# Tuning a nanobody against a sigma factor domain protein

The target is an RNA polymerase sigma factor 70 region 4 type 2 domain-containing protein from Planctomycetota, possibly just one domain of it.

Target sequence: MNFEAKEGFAGTDAAEQKYKTLKMAIVSLTPFDRNVLQLRWADNLSRHETASVLSRDPASVLAAENRLRSWMRERIKVAELALI

Starting nanobody: QVQLVESGGGSVQAGGSLRLSCAASGRSISLYDFAWFRQAPGKERENVAVIDRLFNDTYYAESVKGRFTISRDNAKNTVYLQMNSLKPEDTAVYYCAARRVYTESLDEPEGYDYWGQGTQVTVSS

Folding the sequences together gives this model.
């Protein structure tokens, strides 16, 4: 997923609010988890490549990936409840 | 590994403007946070401005807020520092710096892995 901020949101409150909500969620991550999110999914690096860039073990990257998956699942649940 | 080359420095009268460019090669600037640092004679290198890679959030030293603007142009693979209302105190060598790994310490030179060679800015009274 590309997190690049594009100001094509002008004129829609719902799109602007969605962007701000996503930004706040990412800002709430620890620096390590934020880096793993960026490298693994925004930059499409492998787990091993990500570990190399961060000077950490691949096991630490895997742990962060699991935290990020749980974090994403929780945010999906919150979004589904808001639609009800 | 990204290589950085600064340009656009020079001499200008107080109150004038300059635009510095930091041309990157070897890698896309979209992979990095960027910062401008400056070093005046007899002083330590200090952060001037930062732009983060994800949100383009910008941060400025208090001494330059409202006068300087950092920006990036991904199509040209270049980062800019627009410097308006220049003062003699802005005289320094200006350095572009990049990092790939985010940390909460935005203004420390030790957090940046890639540096240009610098460009001189001189502001006369």
């Amino acid at each position: 997923m590309n997190f690049e901020a594009k100001e094509g949101f002008a004129g829609t409150d719902a799109a602007e609010q969605k962007y701000k909500t996503l930004k706040m969620a990412i800002v709430s991550l620890t620096p390590f988890d934020r880096n793993v999110l960026q490298l693994r999914w925004a930059d499409n690096l492998s787990r091993h490549e990500t570990a190399s860039v961060l000077s950490r073990d691949p096991a630490s990257v895997l742990a962060a990936e699991n935290r990020l998956r749980s974090w994403m699942r929780e945010r999906i649940k919150v979004a589904e409840l808001a639609l009800i | 590994q990204v290589q950085l080359v600064e340009s656009g420095g020079g001499s200008v009268q107080a109150g004038g403007s300059l635009r510095l460019s930091c041309a990157a090669s070897g890698r896309s600037i979209s992979l990095y946070d960027f910062a401008w640092f400056r070093q005046a004679p007899g002083k330590e290198r200090e952060n001037v401005a930062v732009i983060d890679r994800l949100f383009n959030d910008t941060y400025y030293a208090e001494s330059v807020k409202g006068r300087f603007t950092i920006s990036r142009d991904n199509a040209k693979n270049t980062v800019y520092l627009q410097m308006n209302s220049l003062k003699p105190e802005d005289t320094a060598v200006y350095y572009c710096a990049a990092r790939r790994v985010y940390t909460e310490s935005l203004d420390e030179p030790e957090g940046y892995d890639y540096w240009g060679q610098g460009t001189q800015v001189t502001v006369s009274s």

The site is mostly helical, mixing charged target residues (K23, R34, D43) with polar ones (N35, Q38) and hydrophobic ones (I26, V27, P31, L39, V53, L54). Numbering runs sequentially along each chain and follows no antibody scheme.

All structures, and all verdicts on whether binding rises, falls or holds, are computed rather than measured. Each variant is built on and compared with the reference, the best design so far. Substitutions are always in the binder.

## 1. L31I+L54R+F55Q

Binder L31 in CDR1 grazes target D43. In CDR2, binder L54 rests against target Q38, and binder F55 against target K23 and I26. Is this variant predicted to hold the target more tightly?

Seemingly not; its grip loosens greatly, and no reliable complex emerges. Replacing hydrophobic CDR2 side chains with polar ones may spoil the packing, though no substitution is tested alone. The reference stays.

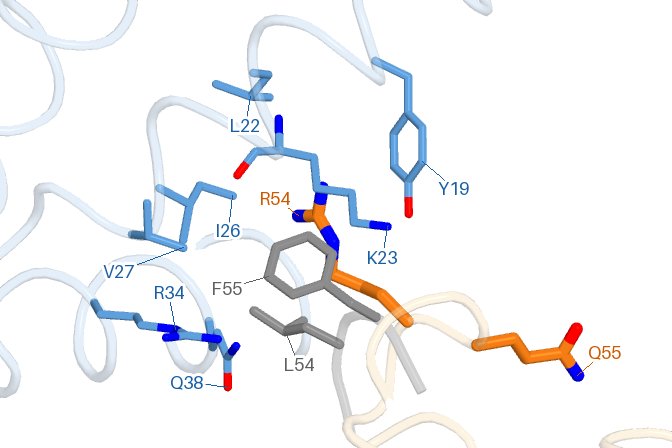
L54R and F55Q near target K23, I26 and Q38, with old side chains gray, new ones orange and target residues blue. Only one of the repeated predictions is pictured each time, with dashes for its possible hydrogen bonds; the description keeps to bonds found in a majority of the models.

## 2. R100Y

Binder R100 in CDR3 touches target L39 and forms a salt bridge with target D43. Does predicted binding go down with tyrosine here?

No, it stays about level. Tyrosine keeps the L39 contact, reaches target V53 and hydrogen-bonds to D43, which plausibly offsets the lost salt bridge. The substitution is not adopted.

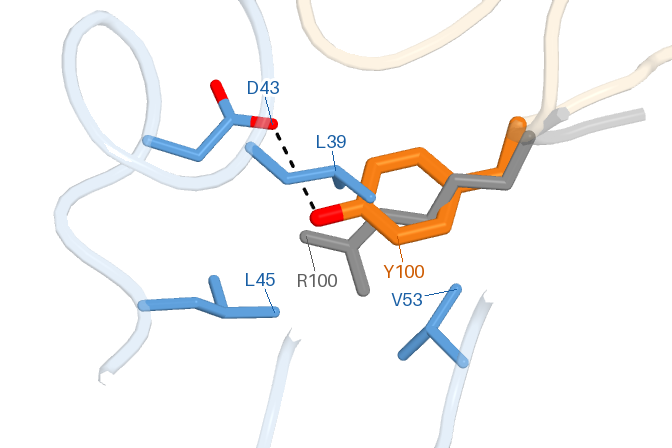
R100Y beside target L39, D43 and V53.

## 3. D52E+L54I+F55V

Binder D52 in CDR2 pairs with target R34, while binder L54 and F55 lie against target Q38, K23 and I26. Does this variant leave predicted binding unchanged?

No, binding goes up. Binder E52 keeps the salt bridge, I54 keeps its Q38 contact, and V55 adds target V27 to K23 and I26. Compact, branched side chains may fit this helical surface better, but the credit belongs to the set. This becomes the reference.

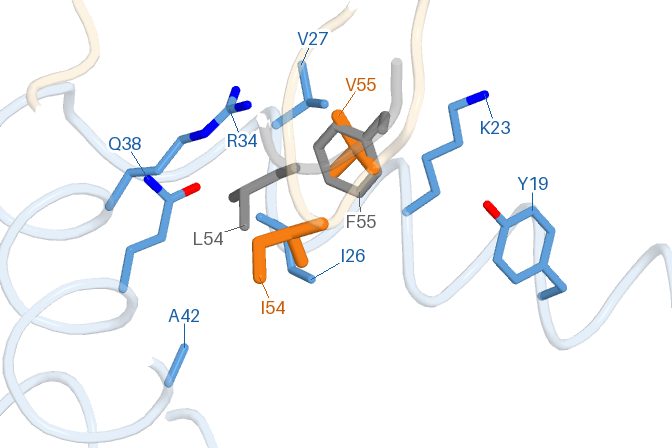
F55V and L54I near target K23, I26, V27 and Q38.

## 4. R53V+Y102Q

Binder R53 in CDR2 touches target Q38 and forms a salt bridge with target D43. Binder Y102 in CDR3 lies against target P31 and R34, its backbone hydrogen-bonded to target N35. Is a tighter hold expected?

Seemingly not; the modelled grip loosens sharply, with no dependable placement. Losing the charge, the ring or both could be responsible. Neither substitution is kept.

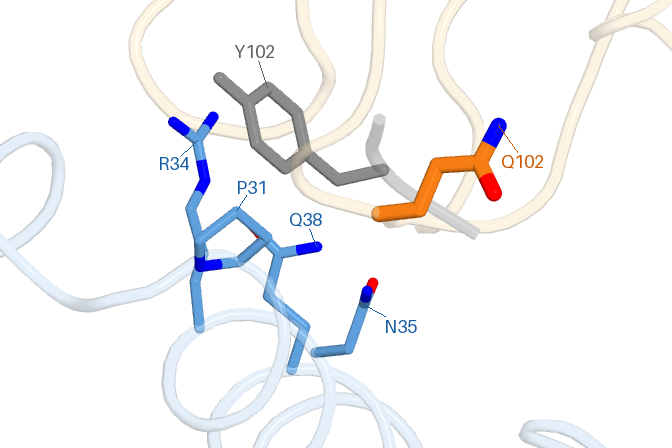
Y102Q near target P31, R34 and N35, with the variant laid onto the reference's pose.

## 5. R53F+V101L

Binder R53 pairs with target D43, and binder V101 in CDR3 touches target L54. Does computed binding fall with these substitutions?

Yes, steeply, and the complex becomes uncertain. Phenylalanine cannot form a salt bridge, a likely cost, so leucine's own effect remains unknown. The reference stands.

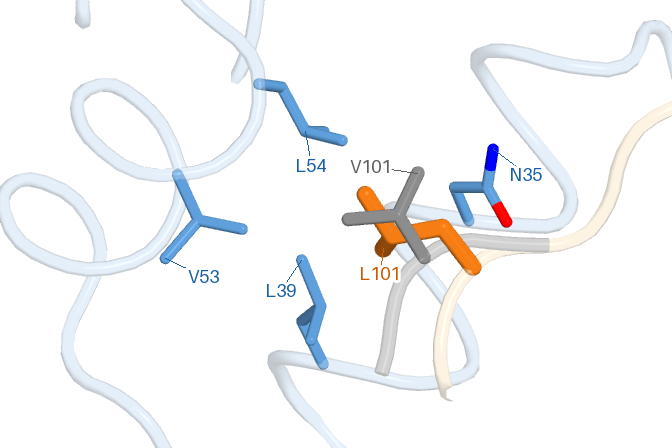
V101L near target L39, V53 and L54.

## 6. Y102S

Binder Y102 covers target P31 and R34 and bonds to target N35 through its backbone. Does serine leave predicted binding unchanged?

No, binding drops greatly, leaving no trustworthy pose. Serine could still offer the backbone hydrogen bond, so this lone substitution suggests that the tyrosine side chain itself matters, probably for its broad packing surface. Tyrosine stays.

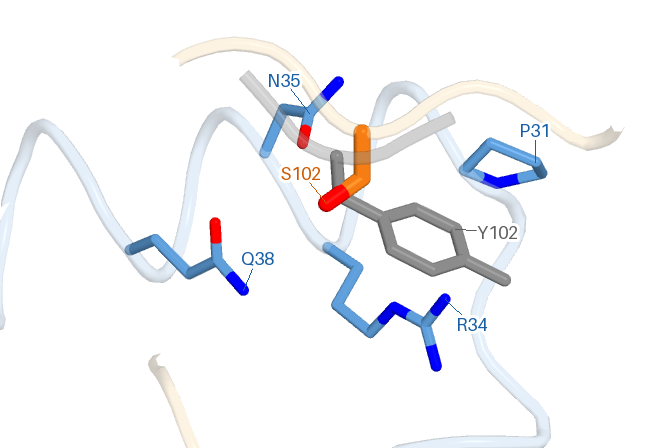
Y102S beside target P31, R34 and N35.

## 7. I54L+Y102F

Binder I54 meets target Q38, and binder Y102 meets target P31, R34 and N35. Does this variant grip more tightly in the model?

Seemingly not; its grip loosens. Binder F102 keeps tyrosine's contacts, and binder L54 adds target I26 and L37, while binder R100 loses target L39. A shifted fit or the missing hydroxyl may be the cost; added contacts alone guarantee nothing. The variant is dropped.

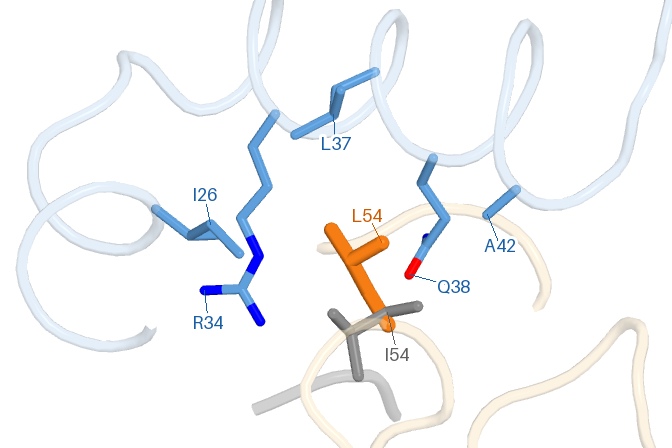
I54L among target I26, L37 and Q38.

## 8. R53Q+R100I

Binder R53 and R100 both form salt bridges with target D43, and touch target Q38 and L39 respectively. Is binding predicted to go down?

Yes, a long way, and no convincing complex forms. Target D43 loses its positive partners. Since R100Y is tolerated, the loss of R53 is the stronger suspect, although isoleucine also lacks tyrosine's hydrogen-bonding group. The reference holds.

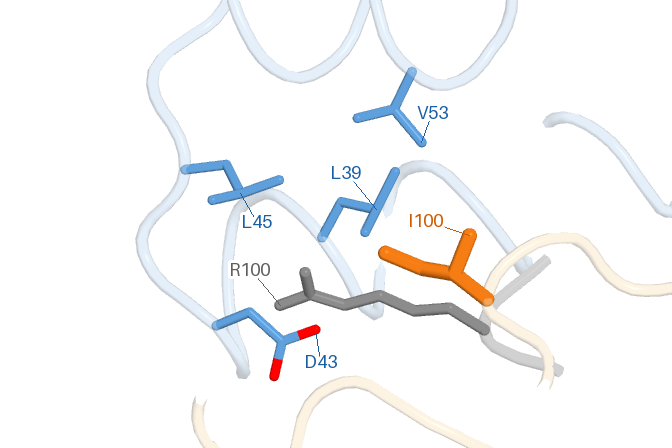
R100I beside target L39, D43 and V53.

## 9. L31R+E104D+E108R

Binder L31 now rests against target D43. In CDR3, binder E104 touches target P31, and binder E108 has no lasting contact. Is computed binding unchanged?

No, it goes down. Binder R31 touches D43 without forming a salt bridge, the shorter D104 only brushes target P31, and R108 stays out of contact. Thinner packing at P31 may contribute. None of these is carried forward.

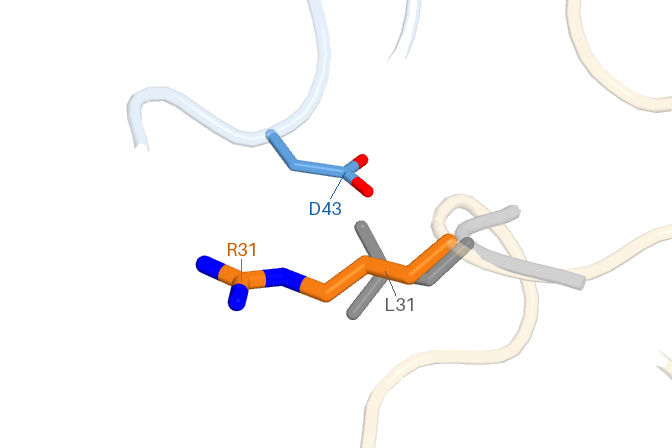
L31R beside target D43.

## 10. R53I+Y102W

Binder R53 engages target Q38 and D43, while binder Y102 lies over target P31 and R34. Is the variant expected to hold on more tightly?

Seemingly not; it fares far worse and cannot be placed reliably. Tryptophan may be too bulky, but the missing R53 salt bridge could be explanation enough. The reference is unchanged.

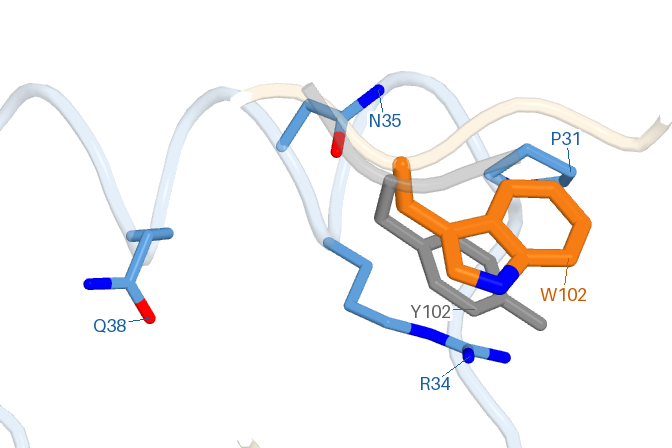
Y102W near target P31, R34 and N35.

## 11. L31V+I54E+D57G

Binder L31 touches target D43, binder I54 touches target Q38, and binder D57 in CDR2 forms a salt bridge with target K23. Does modelled binding decline?

Yes, severely, with no credible pose. As in variant 1, a charge replaces the hydrophobic side chain at binder position 54, a plausible but unisolated cause. Glycine may also loosen the loop. The variant is set aside.

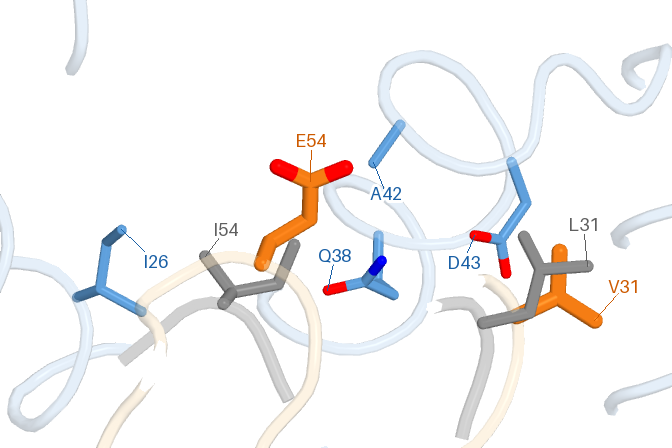
I54E and L31V near target I26, Q38 and D43.

## 12. R53P

Binder R53 lies along target Q38 and pairs with target D43. Does proline leave predicted binding as it is?

No, binding falls sharply and the pose becomes unreliable. Every variant replacing R53 has fared this way, which points to the salt bridge, although proline may also distort the backbone. Arginine stays.

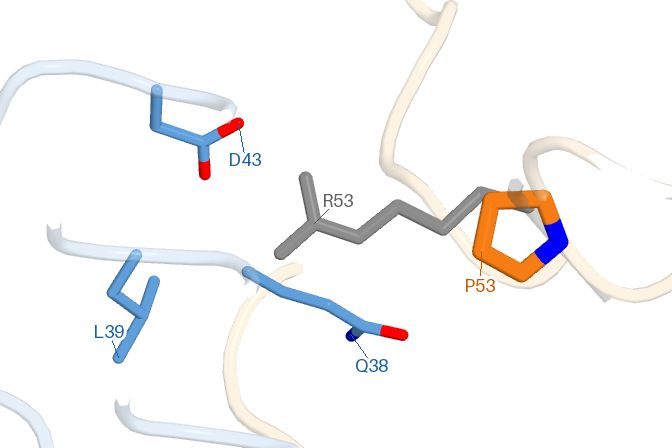
R53P near target Q38, L39 and D43, with the variant laid onto the reference's pose.

## 13. D57R

Binder D57 forms a salt bridge with target K23. Does reversing its charge tighten the predicted hold?

Seemingly yes. Binder R57 gives up that bridge and lies against target V27, while binder I54 gains a backbone hydrogen bond to target K23. These gains apparently outweigh both the lost pairing and the nearby positive charge of target R34. This is the new reference.

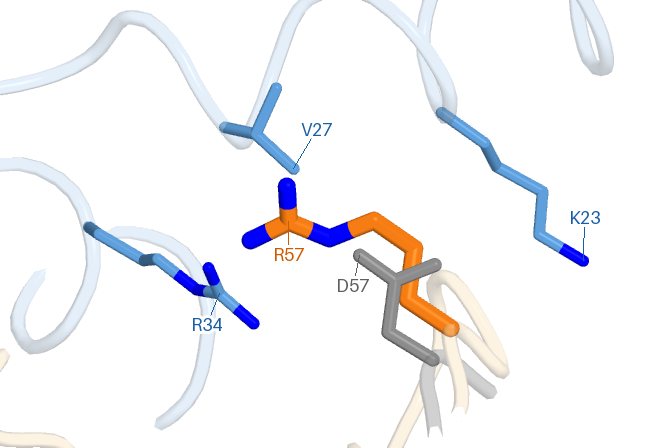
D57R near target K23, V27 and R34.

## 14. E52G+I54R+Y102R

Binder E52 pairs with target R34, binder I54 contacts target K23 and Q38, and binder Y102 covers target P31 and R34. Does binding go down in the prediction?

Yes, drastically, and no dependable complex remains. The variant removes a salt bridge and puts positive charges on a surface already bearing K23 and R34; any of these changes could hurt. It is not retained.

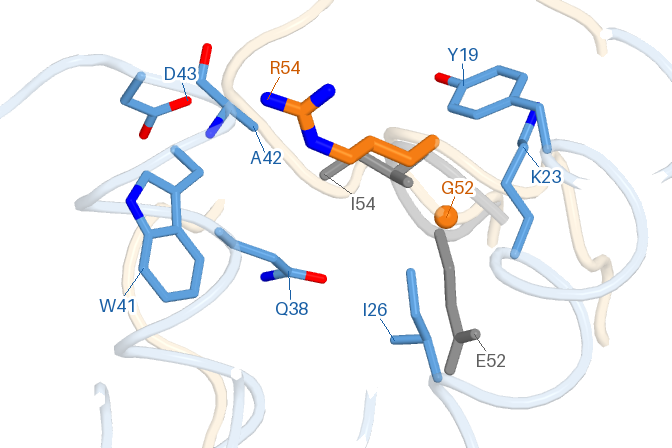
I54R and E52G near target K23, I26 and Q38, with the variant laid onto the reference's pose.

## 15. D33N+F34V

Binder D33 and F34 sit in CDR1, neither in sustained contact with the target. Does changing them leave computed binding unchanged?

No, it goes up. Neither new residue makes steady contact, and binder I54 loses its hydrogen bond to target K23. The contacts do not explain the gain; an indirect effect on loop shape is possible. This becomes the reference.

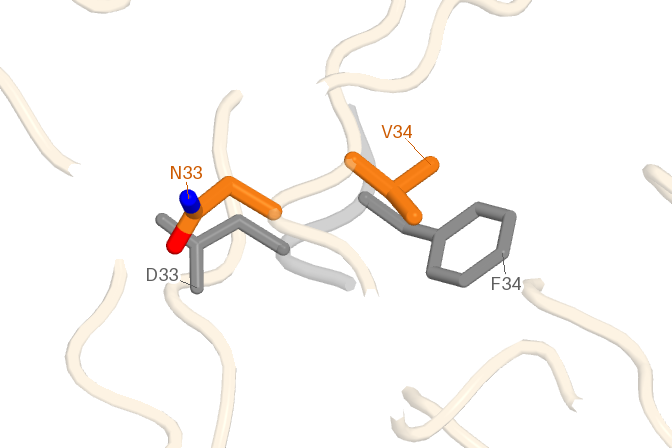
D33N and F34V, with no target residue close enough to be drawn.

## 16. L31F+R100Y

Binder L31 only skims target D43, while binder R100 touches target L39 and pairs with D43. Is this variant predicted to hold on more tightly?

Seemingly yes. Binder F31 settles against D43, and binder Y100 lies against target L39, D43 and V53, hydrogen-bonding to D43. The rings may cover this patch more fully. R100Y alone was neutral on an earlier reference, so F31 may matter, but it is never tested alone. Both are kept.

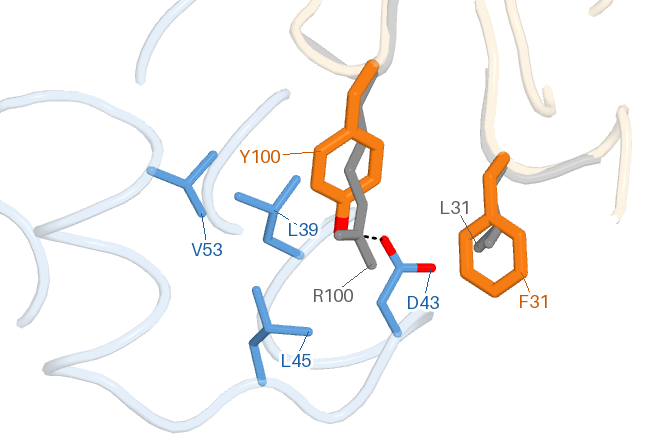
R100Y and L31F near target L39, D43 and V53.

## The resulting design

Variant 16 is the best overall, carrying L31F+D33N+F34V+D52E+L54I+F55V+D57R+R100Y. It is predicted to bind far better than the start, with a confidently modelled interface.

Final nanobody: QVQLVESGGGSVQAGGSLRLSCAASGRSISFYNVAWFRQAPGKERENVAVIERIVNRTYYAESVKGRFTISRDNAKNTVYLQMNSLKPEDTAVYYCAARYVYTESLDEPEGYDYWGQGTQVTVSS

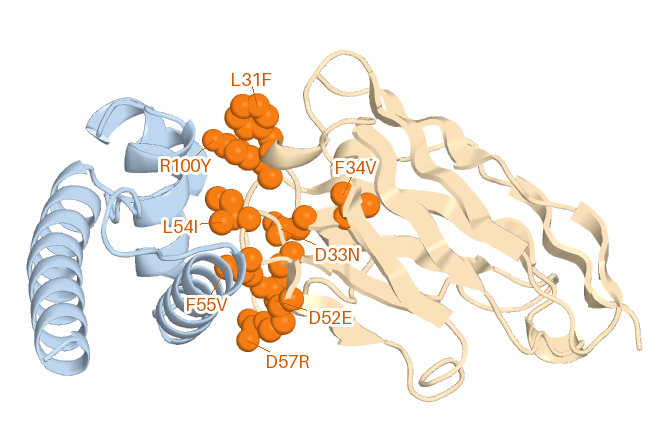
The whole final complex, with the target pale blue, the binder pale orange and side chains that differ from the start as orange spheres.

## What this target wants

The predictions favor arginine at binder position 53, paired with target D43, and tyrosine at binder 102, covering target P31 and R34 with its backbone bonded to N35. They also favor an acid at binder 52 facing target R34, and branched hydrophobic residues at binder 54 and 55 against target Q38, K23, I26 and V27, though these preferences rest on combined substitutions.

At binder 57, arginine against target V27 is preferred to an aspartate paired with K23. Aromatic rings at binder 31 and 100 together suit the patch around target D43, L39 and V53. Binder V101 and E104 maintain contacts with target L54 and P31, while binder N33 and V34 seem to help indirectly.

The predictions argue against replacing binder R53, shrinking binder Y102 or, less certainly, putting a charge at binder position 54.